# Side-chain replacements in a nanobody modelled against a DUF4123 domain-containing protein

The starting design was a 113-residue nanobody directed at a DUF4123 domain-containing protein from Gammaproteobacteria. Every structure, and every verdict on whether binding rose, fell or held, came from computation rather than experiment. Residues are numbered sequentially along each chain, not by an antibody scheme.

Target: MSSELQLVKHWLNRNKKHNVFVLFESGALTDEMRQLVMKHYEDRCTPLYHLPELKAVAPYGPWLACIEEEKELTDILIKKLPVAGIIFSELPLLHLAPRLAIGCTAKTPDKRKVLLRFYTPRVLKKLAARSDMGWHSLLFSPIESWWVQEDSQWQRLTIPFSEVRDFVGRALTLDEPLWREIAGREDVSVLLREWRTMKVSNHFPPCAQRHMVEKALSKARQVGLTNPLDQKIYAISYLNGKKDYLGSAEFQTVLERVKRNEISLSDLGSE

Starting nanobody: QVQLQESGGGLVQPGGSLRLSCAASGTNFKNNPVGWYRQAPGKERELVASIMFADKTNYAESVEGRFTISRDNVKNTLYLQMNSLKPEDTAMYYCHDFIERSWGQGTQVTVSS

The two are predicted to dock like this:
């Protein structure tokens, strides 16, 4: 049974008091499709960028729309819309949207406010897993189910029961471990794009390439490299098949000097 | 490669009727959001009628009650029935598939006495 059919069966078997929503990024639509979507939903959709400083860009950010018919869900699932998720909740649109809007920004451990695409499968899973955080119930307690698409498959998000119930705050405050997990995946994406410009990457299936980049960066950290540029240089050499050099006594001497902050891999820090 | 071909335009008197057709190849209209746009000289292209998810139809206020959009899934053809035509309906009419982002060449509708 296809994952789309599983989601449609979930709709058919749902408690009829649960509303169903599509979360989508309006900025990913053509101007024509955006106009059509807004006319189709009218007051059944609302932007999730609620902060005053985001007002000018809210039309092009994430939106929440209420789906009223099973056929509409089916059409959405068949189409090539940039749908970020399908959400089931007992809350009506204008009560759920403010809850989700809180996820659109985060406070980092160093007290900076950042825009967060919290609804991407990778980030969303990491947020959902932190049931110990005060904001977890604010974001997730109204959710009956939340479906995301990974590798062209719809999957139901695992949402543990929130451990904190009397949350007073209004912000998605990230501790150091969670922020590192979220921010660290950007280095994978950047390196993957760069490596894909190199001829050697063509020898590997596209579906395996992200994992290979992740492994290469993990190896860089395991050998003790802490500087991001040094990690990238090491990872590229690993990806390009230079394992013999990376394991050589010559390189181990260089590596120990880098770890003592005497030189860098980029060219010994002079340029 | 999607191709859309409009037909059925022409010259008609005020109060008259026309039926536009848009034949599609390389796409299946059955499940796609589709619509009719029009563009009069010196004006912006405007959405006139559309079929959206769950076969929901929408119309521009200026044509509501006079125009009817429909499609034939067997023939893979989109239609626009235009009744009670007015001079301000004069425009080039275009068929659009919102998923494939494709346009036809257009068909001219002229309403003049």
């Amino acid at each position: 049974m296809s994952s789309e059919l599983q989601l449609v069966k979930h709709w058919l078997n749902r408690n009829k008091k649960h509303n169903v929503f599509v979360l989508f990024e309006s900025g990913a639509l053509t101007d024509e499709m955006r106009q059509l979507v807004m006319k189709h939903y009218e007051d059944r959709c609302t932007p999730l960028y609620h902060l005053p400083e985001l007002k000018a860009v809210a039309p092009y950010g994430p939106w929440l729309a209420c789906i009223e018919e099973e056929k509409e869900l089916t059409d959405i699932l068949i189409k090539k819309l940039p749908v970020a998720g399908i959400i089931f909740s007992e809350l009506p649109l204008l009560h759920l949207a403010p809850r989700l809007a809180i996820g659109c920004t985060a406070k980092t451990p160093d007290k900076r406010k950042v825009l967060l695409r919290f609804y991407t499968p990778r980030v969303l899973k990491k947020l959902a897993a932190r049931s110990d955080m005060g904001w977890h119930s604010l974001l997730f307690s109204p959710i009956e189910s939340w479906w995301v698409q990974e590798d062209s498959q719809w999957q139901r998000l695992t949402i543990p029961f929130s451990e904190v119930r009397d949350f007073v705050g209004r912000a998605l405050t990230l501790d150091e471990p969670l922020w590192r997990e979220i921010a660290g995946r950007e280095d994978v994406s950047v390196l993957l794009r760069e490596w894909r410009t190199m001829k050697v990457s063509n020898h590997f299936p596209p579906c395996a390439q992200r994992h290979m980049v992740e492994k290469a960066l993990s190896k860089a950290r395991q050998v003790g490299l802490t500087n991001p540029l040094d990690q990238k240089i090491y990872a590229i050499s690993y990806l390009n098949g230079k394992k013999d050099y990376l394991g050589s006594a010559e390189f181990q001497t260089v590596l120990e000097r880098v770890k003592r902050n005497e030189i860098s891999l980029s060219d010994l820090g002079s340029e | 490669q999607v191709q859309l071909q409009e037909s059925g335009g022409g010259l008609v008197q005020p109060g008259g009727s026309l039926r536009l057709s848009c034949a599609a190849s390389g796409t299946n209209f059955k499940n796609n959001p589709v619509g009719w746009y029009r563009q009069a000289p010196g004006k912006e292209r405007e959405l006139v009628a559309s079929i959206m998810f769950a076969d929901k139809t929408n119309y521009a206020e200026s044509v509501e009650g006079r125009f009817t959009i429909s499609r034939d899934n067997v023939k893979n053809t989109l239609y626009l029935q235009m009744n009670s035509l007015k001079p301000e309906d004069t425009a080039m009419y275009y068929c659009h598939d919102f998923i494939e982002r494709s346009w036809g060449q257009g068909t001219q509708v002229t309403v003049s006495s």

The nanobody lay across two helical stretches of the target and their adjoining loops. In CDR1, Asn31 and Pro33 met target Lys79. In CDR2, Met52 rested on target Leu36, Val37 and His40, Phe53 and Ala54 lay along the stretch from target Lys71 to Leu81, and Lys56 formed a salt bridge with target Glu69. In CDR3, Phe98 covered target Glu32, Met33 and Leu36. Each mutant was made from and compared with the best design so far, called the parent.

(1) With p.Lys56Arg and p.Arg101Gln in place, predicted binding fell sharply. In the parent, Lys56 had touched target His40 as well as pairing with Glu69, and Arg101 of CDR3 had rested on target Thr30. The mutant had no reliable pose, so the loss could not be traced to either replacement.

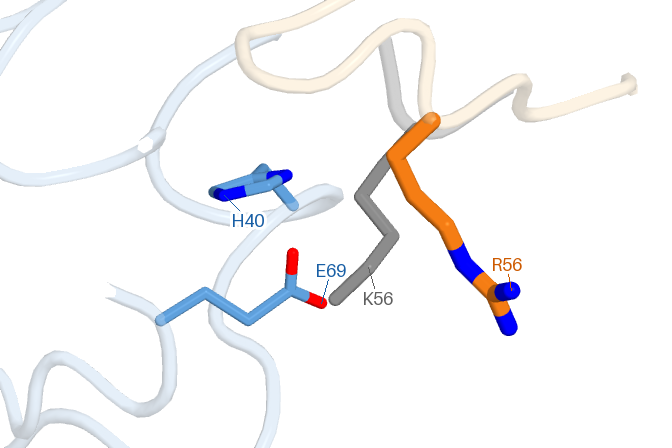
The p.Lys56Arg replacement overlaid on the parent's pose near target His40 and Glu69, with the old side chain gray, the new one orange and target residues blue. Throughout, dashed lines are the polar contacts of just the one model drawn; some don't hold up in repeat predictions, and the text doesn't count them.

(2) The mutant carrying p.Ser50Lys and p.Phe53Asn, both in CDR2, was likely a far looser binder than the parent. Ser50 had grazed target Leu36, while Phe53 had packed against target Glu72, Asp75, Ile76, Lys79 and Leu81. No dependable pose emerged. A small amide may have been a poor substitute for the broad nonpolar ring, or the long lysine may have crowded the interface.

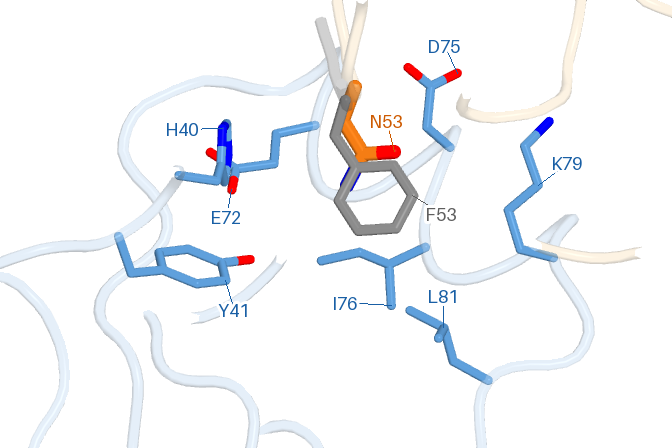
The p.Phe53Asn replacement overlaid on the parent's pose near target Asp75, Ile76 and Leu81.

(3) For p.Phe53Val with p.Ala54Val, much weaker binding was computed. Ala54 had fitted against target Lys71 and Glu72, with a backbone hydrogen bond to Asp75. The nanobody now sat elsewhere, with Val53 on target Leu115 and Arg117, and Val54 on target Gly27 and Arg117. Adjacent side chains branching close to the backbone may have fitted the original site poorly.

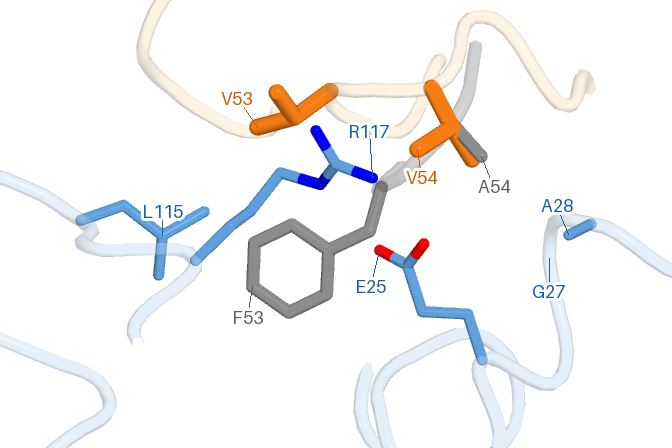
The p.Phe53Val and p.Ala54Val replacements near target Gly27, Leu115 and Arg117, with the parent overlaid on the mutant's pose.

(4) Together, p.Asn31Gln, p.Met52Val and p.Phe53Ile made predicted binding far weaker. The pose changed, and the backbone hydrogen bond from Asn31 to target Lys79 vanished. Gln31 brushed target Leu115, Val52 lay on target Tyr49, Val57 and Tyr60, and Ile53 met target Glu25 and Gly61. Keeping positions 52 and 53 nonpolar had not sufficed, which suggested that shape also mattered.

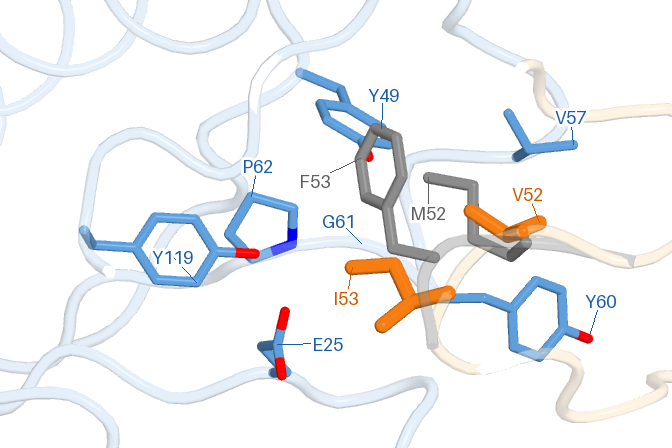
The p.Phe53Ile and p.Met52Val replacements near target Glu25, Tyr49, Val57 and Tyr60, with the parent overlaid on the mutant's pose.

(5) The pair p.Pro33Gly and p.Ile99Asn pushed predicted binding upward. Pro33 and the CDR3 residue Ile99 had both leaned on target Lys79. In a shifted pose, Gly33 only skimmed target Lys80, but Asn99 hydrogen-bonded to that residue's backbone. Met52 gained a backbone hydrogen bond to target Lys80 and traded target Val37 and His40 for Met33. Phe53 left target Glu72, and framework Tyr37 reached target Glu32. An amide plausibly suited the loop's exposed backbone, although glycine's flexibility may also have helped. This mutant became the parent.

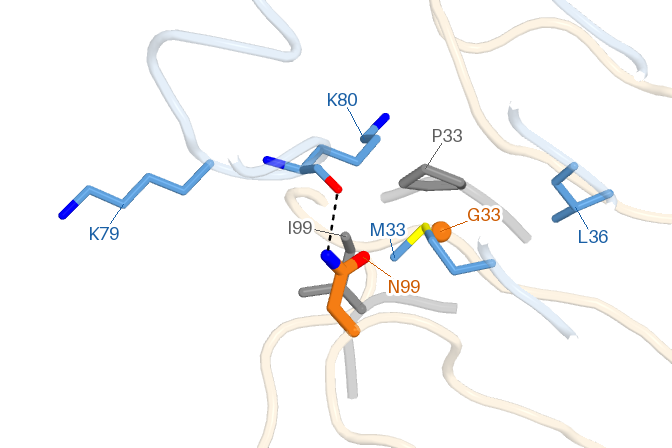
The p.Ile99Asn and p.Pro33Gly replacements near target Met33, Leu36, Lys79 and Lys80.

(6) Against this parent, the mutant with p.Gly33Leu, p.Phe53Leu and p.Lys56Arg likely won on binding. Leu33 packed on target Met33, Leu36 and Lys80. Phe53 had by then spread over these same residues and their neighbors, whereas Leu53 kept to target His40 and Lys80. Lys56 had paired only with target Glu69, but Arg56 also bridged to Glu68 and Glu72, despite the like charge of target Arg44 nearby. Lys30 gained a backbone hydrogen bond to target Lys80, and Met52 moved onto target Lys39 and His40, while the new Met52 and Tyr37 contacts of mutant 5 lapsed. Leucine's nonpolar bulk at position 33 and arginine's broad charged group may both have contributed. All three replacements were carried forward into the new parent.

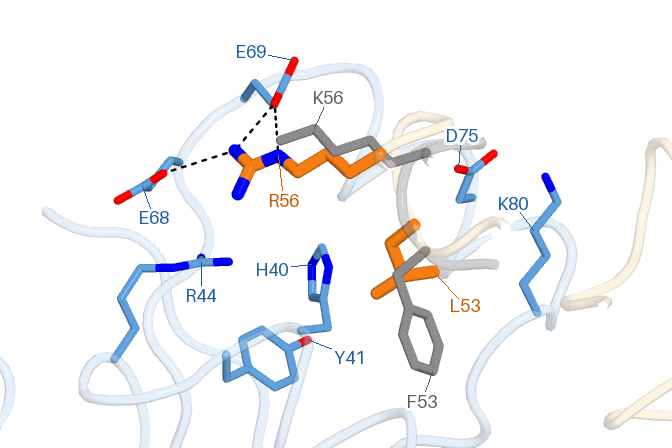
The p.Phe53Leu and p.Lys56Arg replacements near target His40, Arg44, Glu68, Glu69 and Lys80.

(7) With p.Arg56Lys and p.Asn99Ile in place, modelled binding dropped steeply, and no credible pose remained. These reversions removed the arginine spanning the target's glutamates and the amide that, in the parent, bonded to the backbone of target Lys79 and Lys80. Both restored residues had served in the starting design, so their suitability apparently depended on their neighbors.

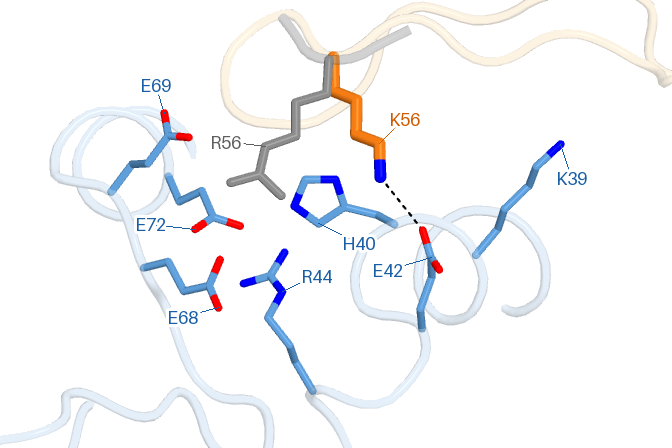
The p.Arg56Lys replacement near target Arg44, Glu68, Glu69 and Glu72.

(8) The mutant bearing p.Asn31Asp, p.Asn58Tyr and p.Phe98Tyr was likely on par with the parent. Asn31 had packed on target Ile78, whereas Asp31 only brushed Ile78 and Lys80. Tyr58 in CDR2 turned a glancing contact with target Lys39 into packing and a hydrogen bond. Tyr98 covered target Glu32, Met33 and Leu36 just as phenylalanine had. Small gains and losses may have cancelled, and the parent was kept.

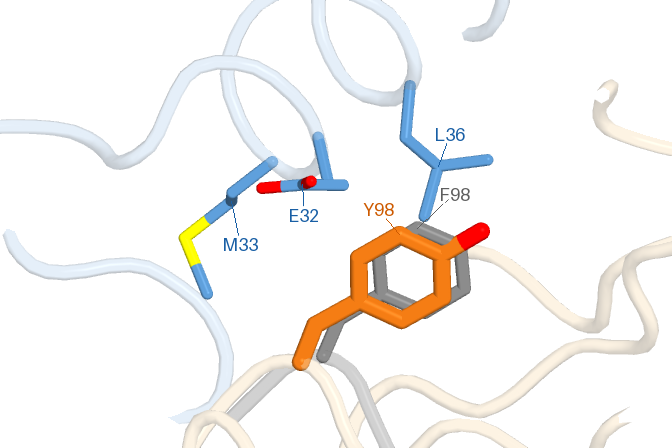
The p.Phe98Tyr replacement near target Glu32, Met33 and Leu36.

(9) For p.Leu53Val with p.Asn99Lys, the computation gave much weaker binding and no trustworthy pose. Valine may have been too short to take over from Leu53 against target His40 and Lys80. Lysine, in turn, would have put a positive charge where Asn99 had bonded to the backbone of target Lys79 and Lys80, themselves positively charged.

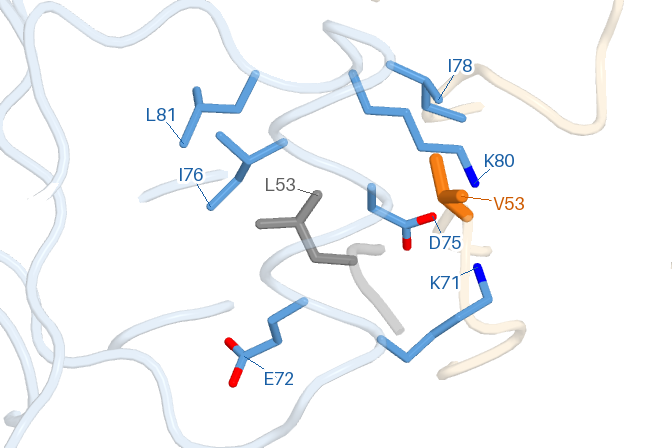
The p.Leu53Val replacement overlaid on the parent's pose near target Asp75, Ile76, Lys80 and Leu81.

(10) Combining p.Leu33Pro with p.Asn58His made expected binding much weaker. Pro33 kept leucine's contacts with target Met33 and Lys80 but missed Leu36. His58 packed on target Lys39, which Asn58 had only grazed. Meanwhile, Met52 lost that lysine, and Arg56 lost its salt bridge to target Glu72. These modest differences did not fully explain so large a decline.

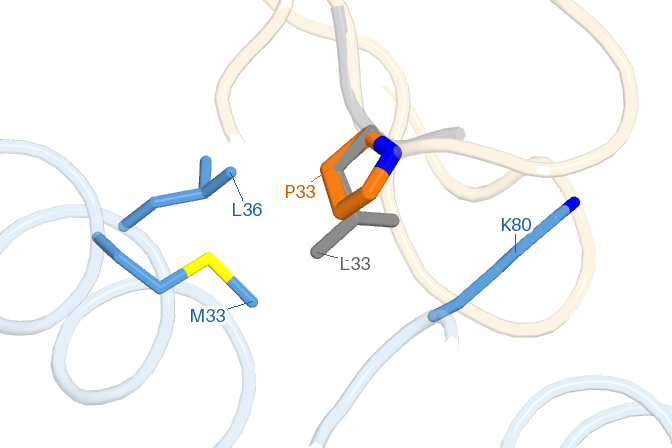
The p.Leu33Pro replacement near target Met33, Leu36 and Lys80.

(11) The CDR1 pair p.Asn32Asp and p.Leu33Pro pushed predicted binding downward. Asp32, like Asn32, scarcely met target Lys80, and Pro33 this time retained all of leucine's partners. Leu53 gained target Glu72 and Ile76, and Asn58 settled on target Lys39. However, Met52 again lost target Lys39, and Arg56 again lost target Glu72. The repetition suggested that proline at position 33 disturbed the seating of CDR2.

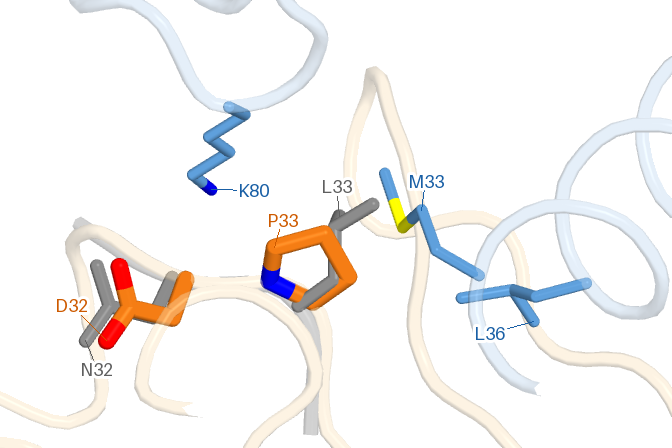
The p.Leu33Pro and p.Asn32Asp replacements near target Met33, Leu36 and Lys80.

(12) Against the parent, p.Leu53Lys with p.Asn99Gln likely lost on binding by a wide margin. The mutant could not be placed with confidence. Lysine would have brought a like charge to leucine's place beside target Lys80, and glutamine, though still an amide, may have been too long to reproduce the hydrogen bonds of Asn99 to the target backbone.

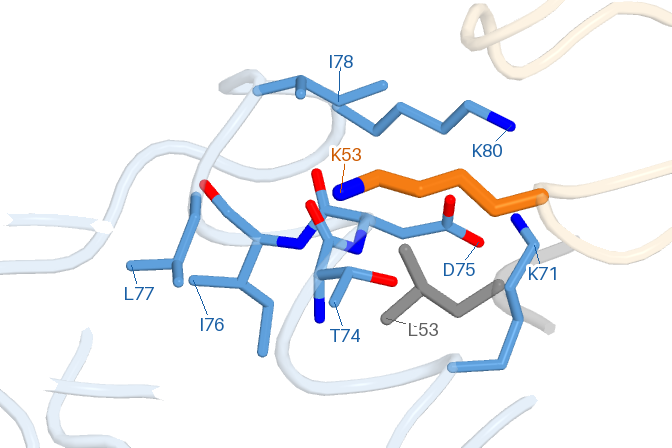
The p.Leu53Lys replacement overlaid on the parent's pose near target Lys71, Asp75, Ile76 and Lys80.

(13) With p.Lys30Val, p.Ser50Asp and p.Ala54Ser in place, predicted binding fell a long way, leaving no convincing pose. Lys30 had made a backbone hydrogen bond with target Lys80, Ser50 had skirted target Leu36, and Ala54 had nestled against target Glu69, Lys71 and Glu72 while bonding to Asp75. A charge beside the nonpolar Leu36 was one possible cause, but no replacement was tested alone.

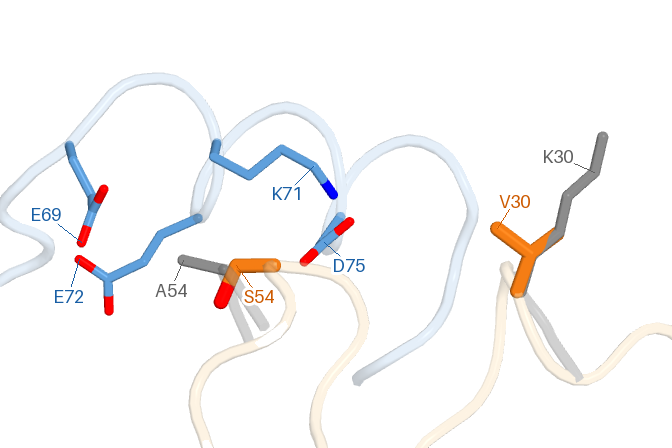
The p.Ala54Ser and p.Lys30Val replacements overlaid on the parent's pose, with target Glu69, Lys71, Glu72 and Asp75.

(14) The mutant with p.Leu33Met and p.Leu53Gly was likely far looser than the parent, and its pose was unresolved. The two leucines had flanked target Lys80 and between them covered target Met33, Leu36 and His40. Methionine preserved nonpolar bulk, whereas glycine removed a side chain altogether and seemed the likelier source of the loss.

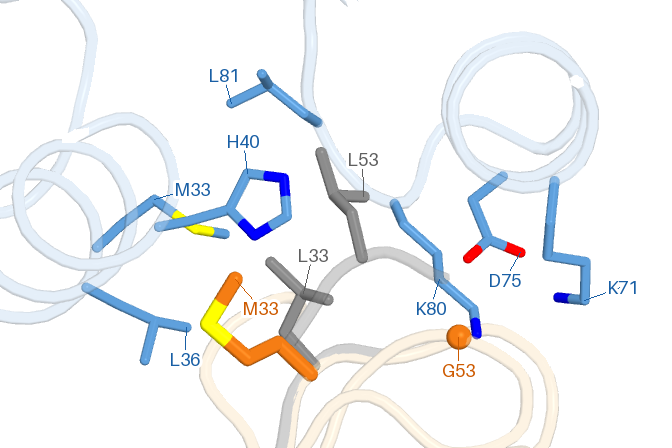
The p.Leu33Met and p.Leu53Gly replacements overlaid on the parent's pose near target Met33, Leu36, His40 and Lys80.

(15) For p.Lys30Arg, p.Asp55Leu and p.Arg101Asn, far weaker binding was computed, with no secure pose. Lys30 had bonded to target Lys80, Asp55 in CDR2 had lightly touched target Lys71, Asp75 and Lys80, and Arg101 had packed on target Thr30. Removing a negative charge near the target's lysines may have been costly, as may shortening residue 101, which had also been done in mutant 1.

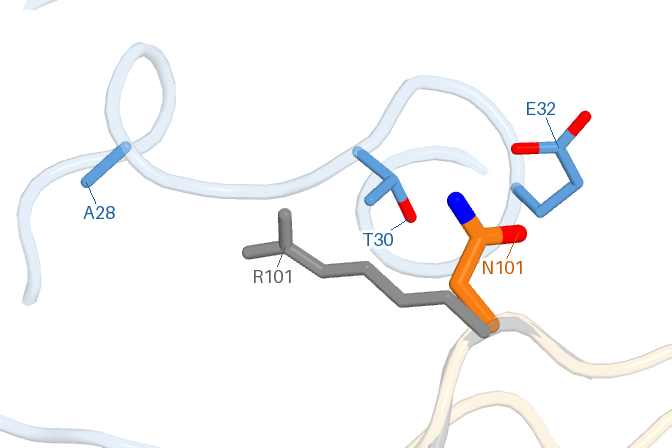
The p.Arg101Asn replacement overlaid on the parent's pose near target Ala28, Thr30 and Glu32.

(16) Together, p.Leu33Val, p.Leu53Phe and p.Asn99Ile made predicted binding much weaker, and no firm pose was found. Valine offered less reach toward target Met33 and Leu36, and isoleucine's side chain could not hydrogen-bond to the backbone of target Lys79 and Lys80. Phenylalanine had been accommodated at position 53 earlier, so it was not necessarily responsible.

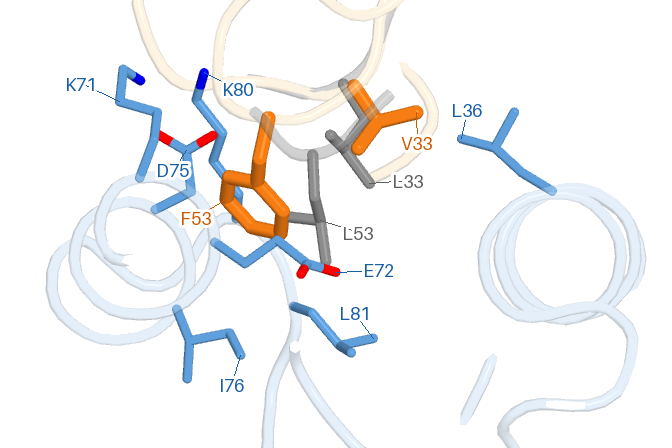
The p.Leu53Phe and p.Leu33Val replacements overlaid on the parent's pose near target Leu36, Ile76, Lys80 and Leu81.

The best design overall was mutant 6, which differed from the start by p.Pro33Leu, p.Phe53Leu, p.Lys56Arg and p.Ile99Asn. Its interface was modelled with confidence, and it was predicted to bind far better than the starting nanobody.

Final nanobody: QVQLQESGGGLVQPGGSLRLSCAASGTNFKNNLVGWYRQAPGKERELVASIMLADRTNYAESVEGRFTISRDNVKNTLYLQMNSLKPEDTAMYYCHDFNERSWGQGTQVTVSS

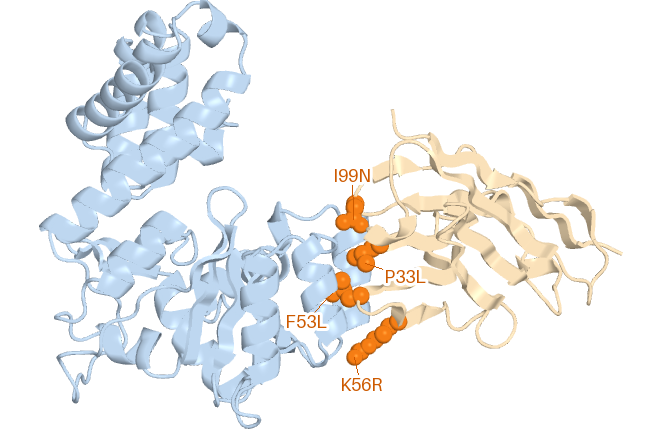
The whole final complex, with the target pale blue, the nanobody pale orange and the side chains that differ from the start as orange spheres.

The predictions favored nonpolar cover for the target helix bearing Met33, Leu36 and His40, supplied by nanobody Leu33, Met52, Leu53 and an aromatic ring at position 98. Polar contacts surrounded this patch: Arg56 faced target Glu68, Glu69 and Glu72, Asn99 bonded to the backbone of target Lys79 and Lys80, and the small Ala54 lay close to target Asp75. Arg101 and Trp103 rested on target Thr30 and Glu32, respectively. The predictions disfavored small, polar or β-branched residues at position 53, a return to proline at 33, charged residues at 50, and giving up Asn99, Ala54 or Arg101. Because every mutant combined replacements, these preferences remained inferences about combinations rather than established effects of single residues.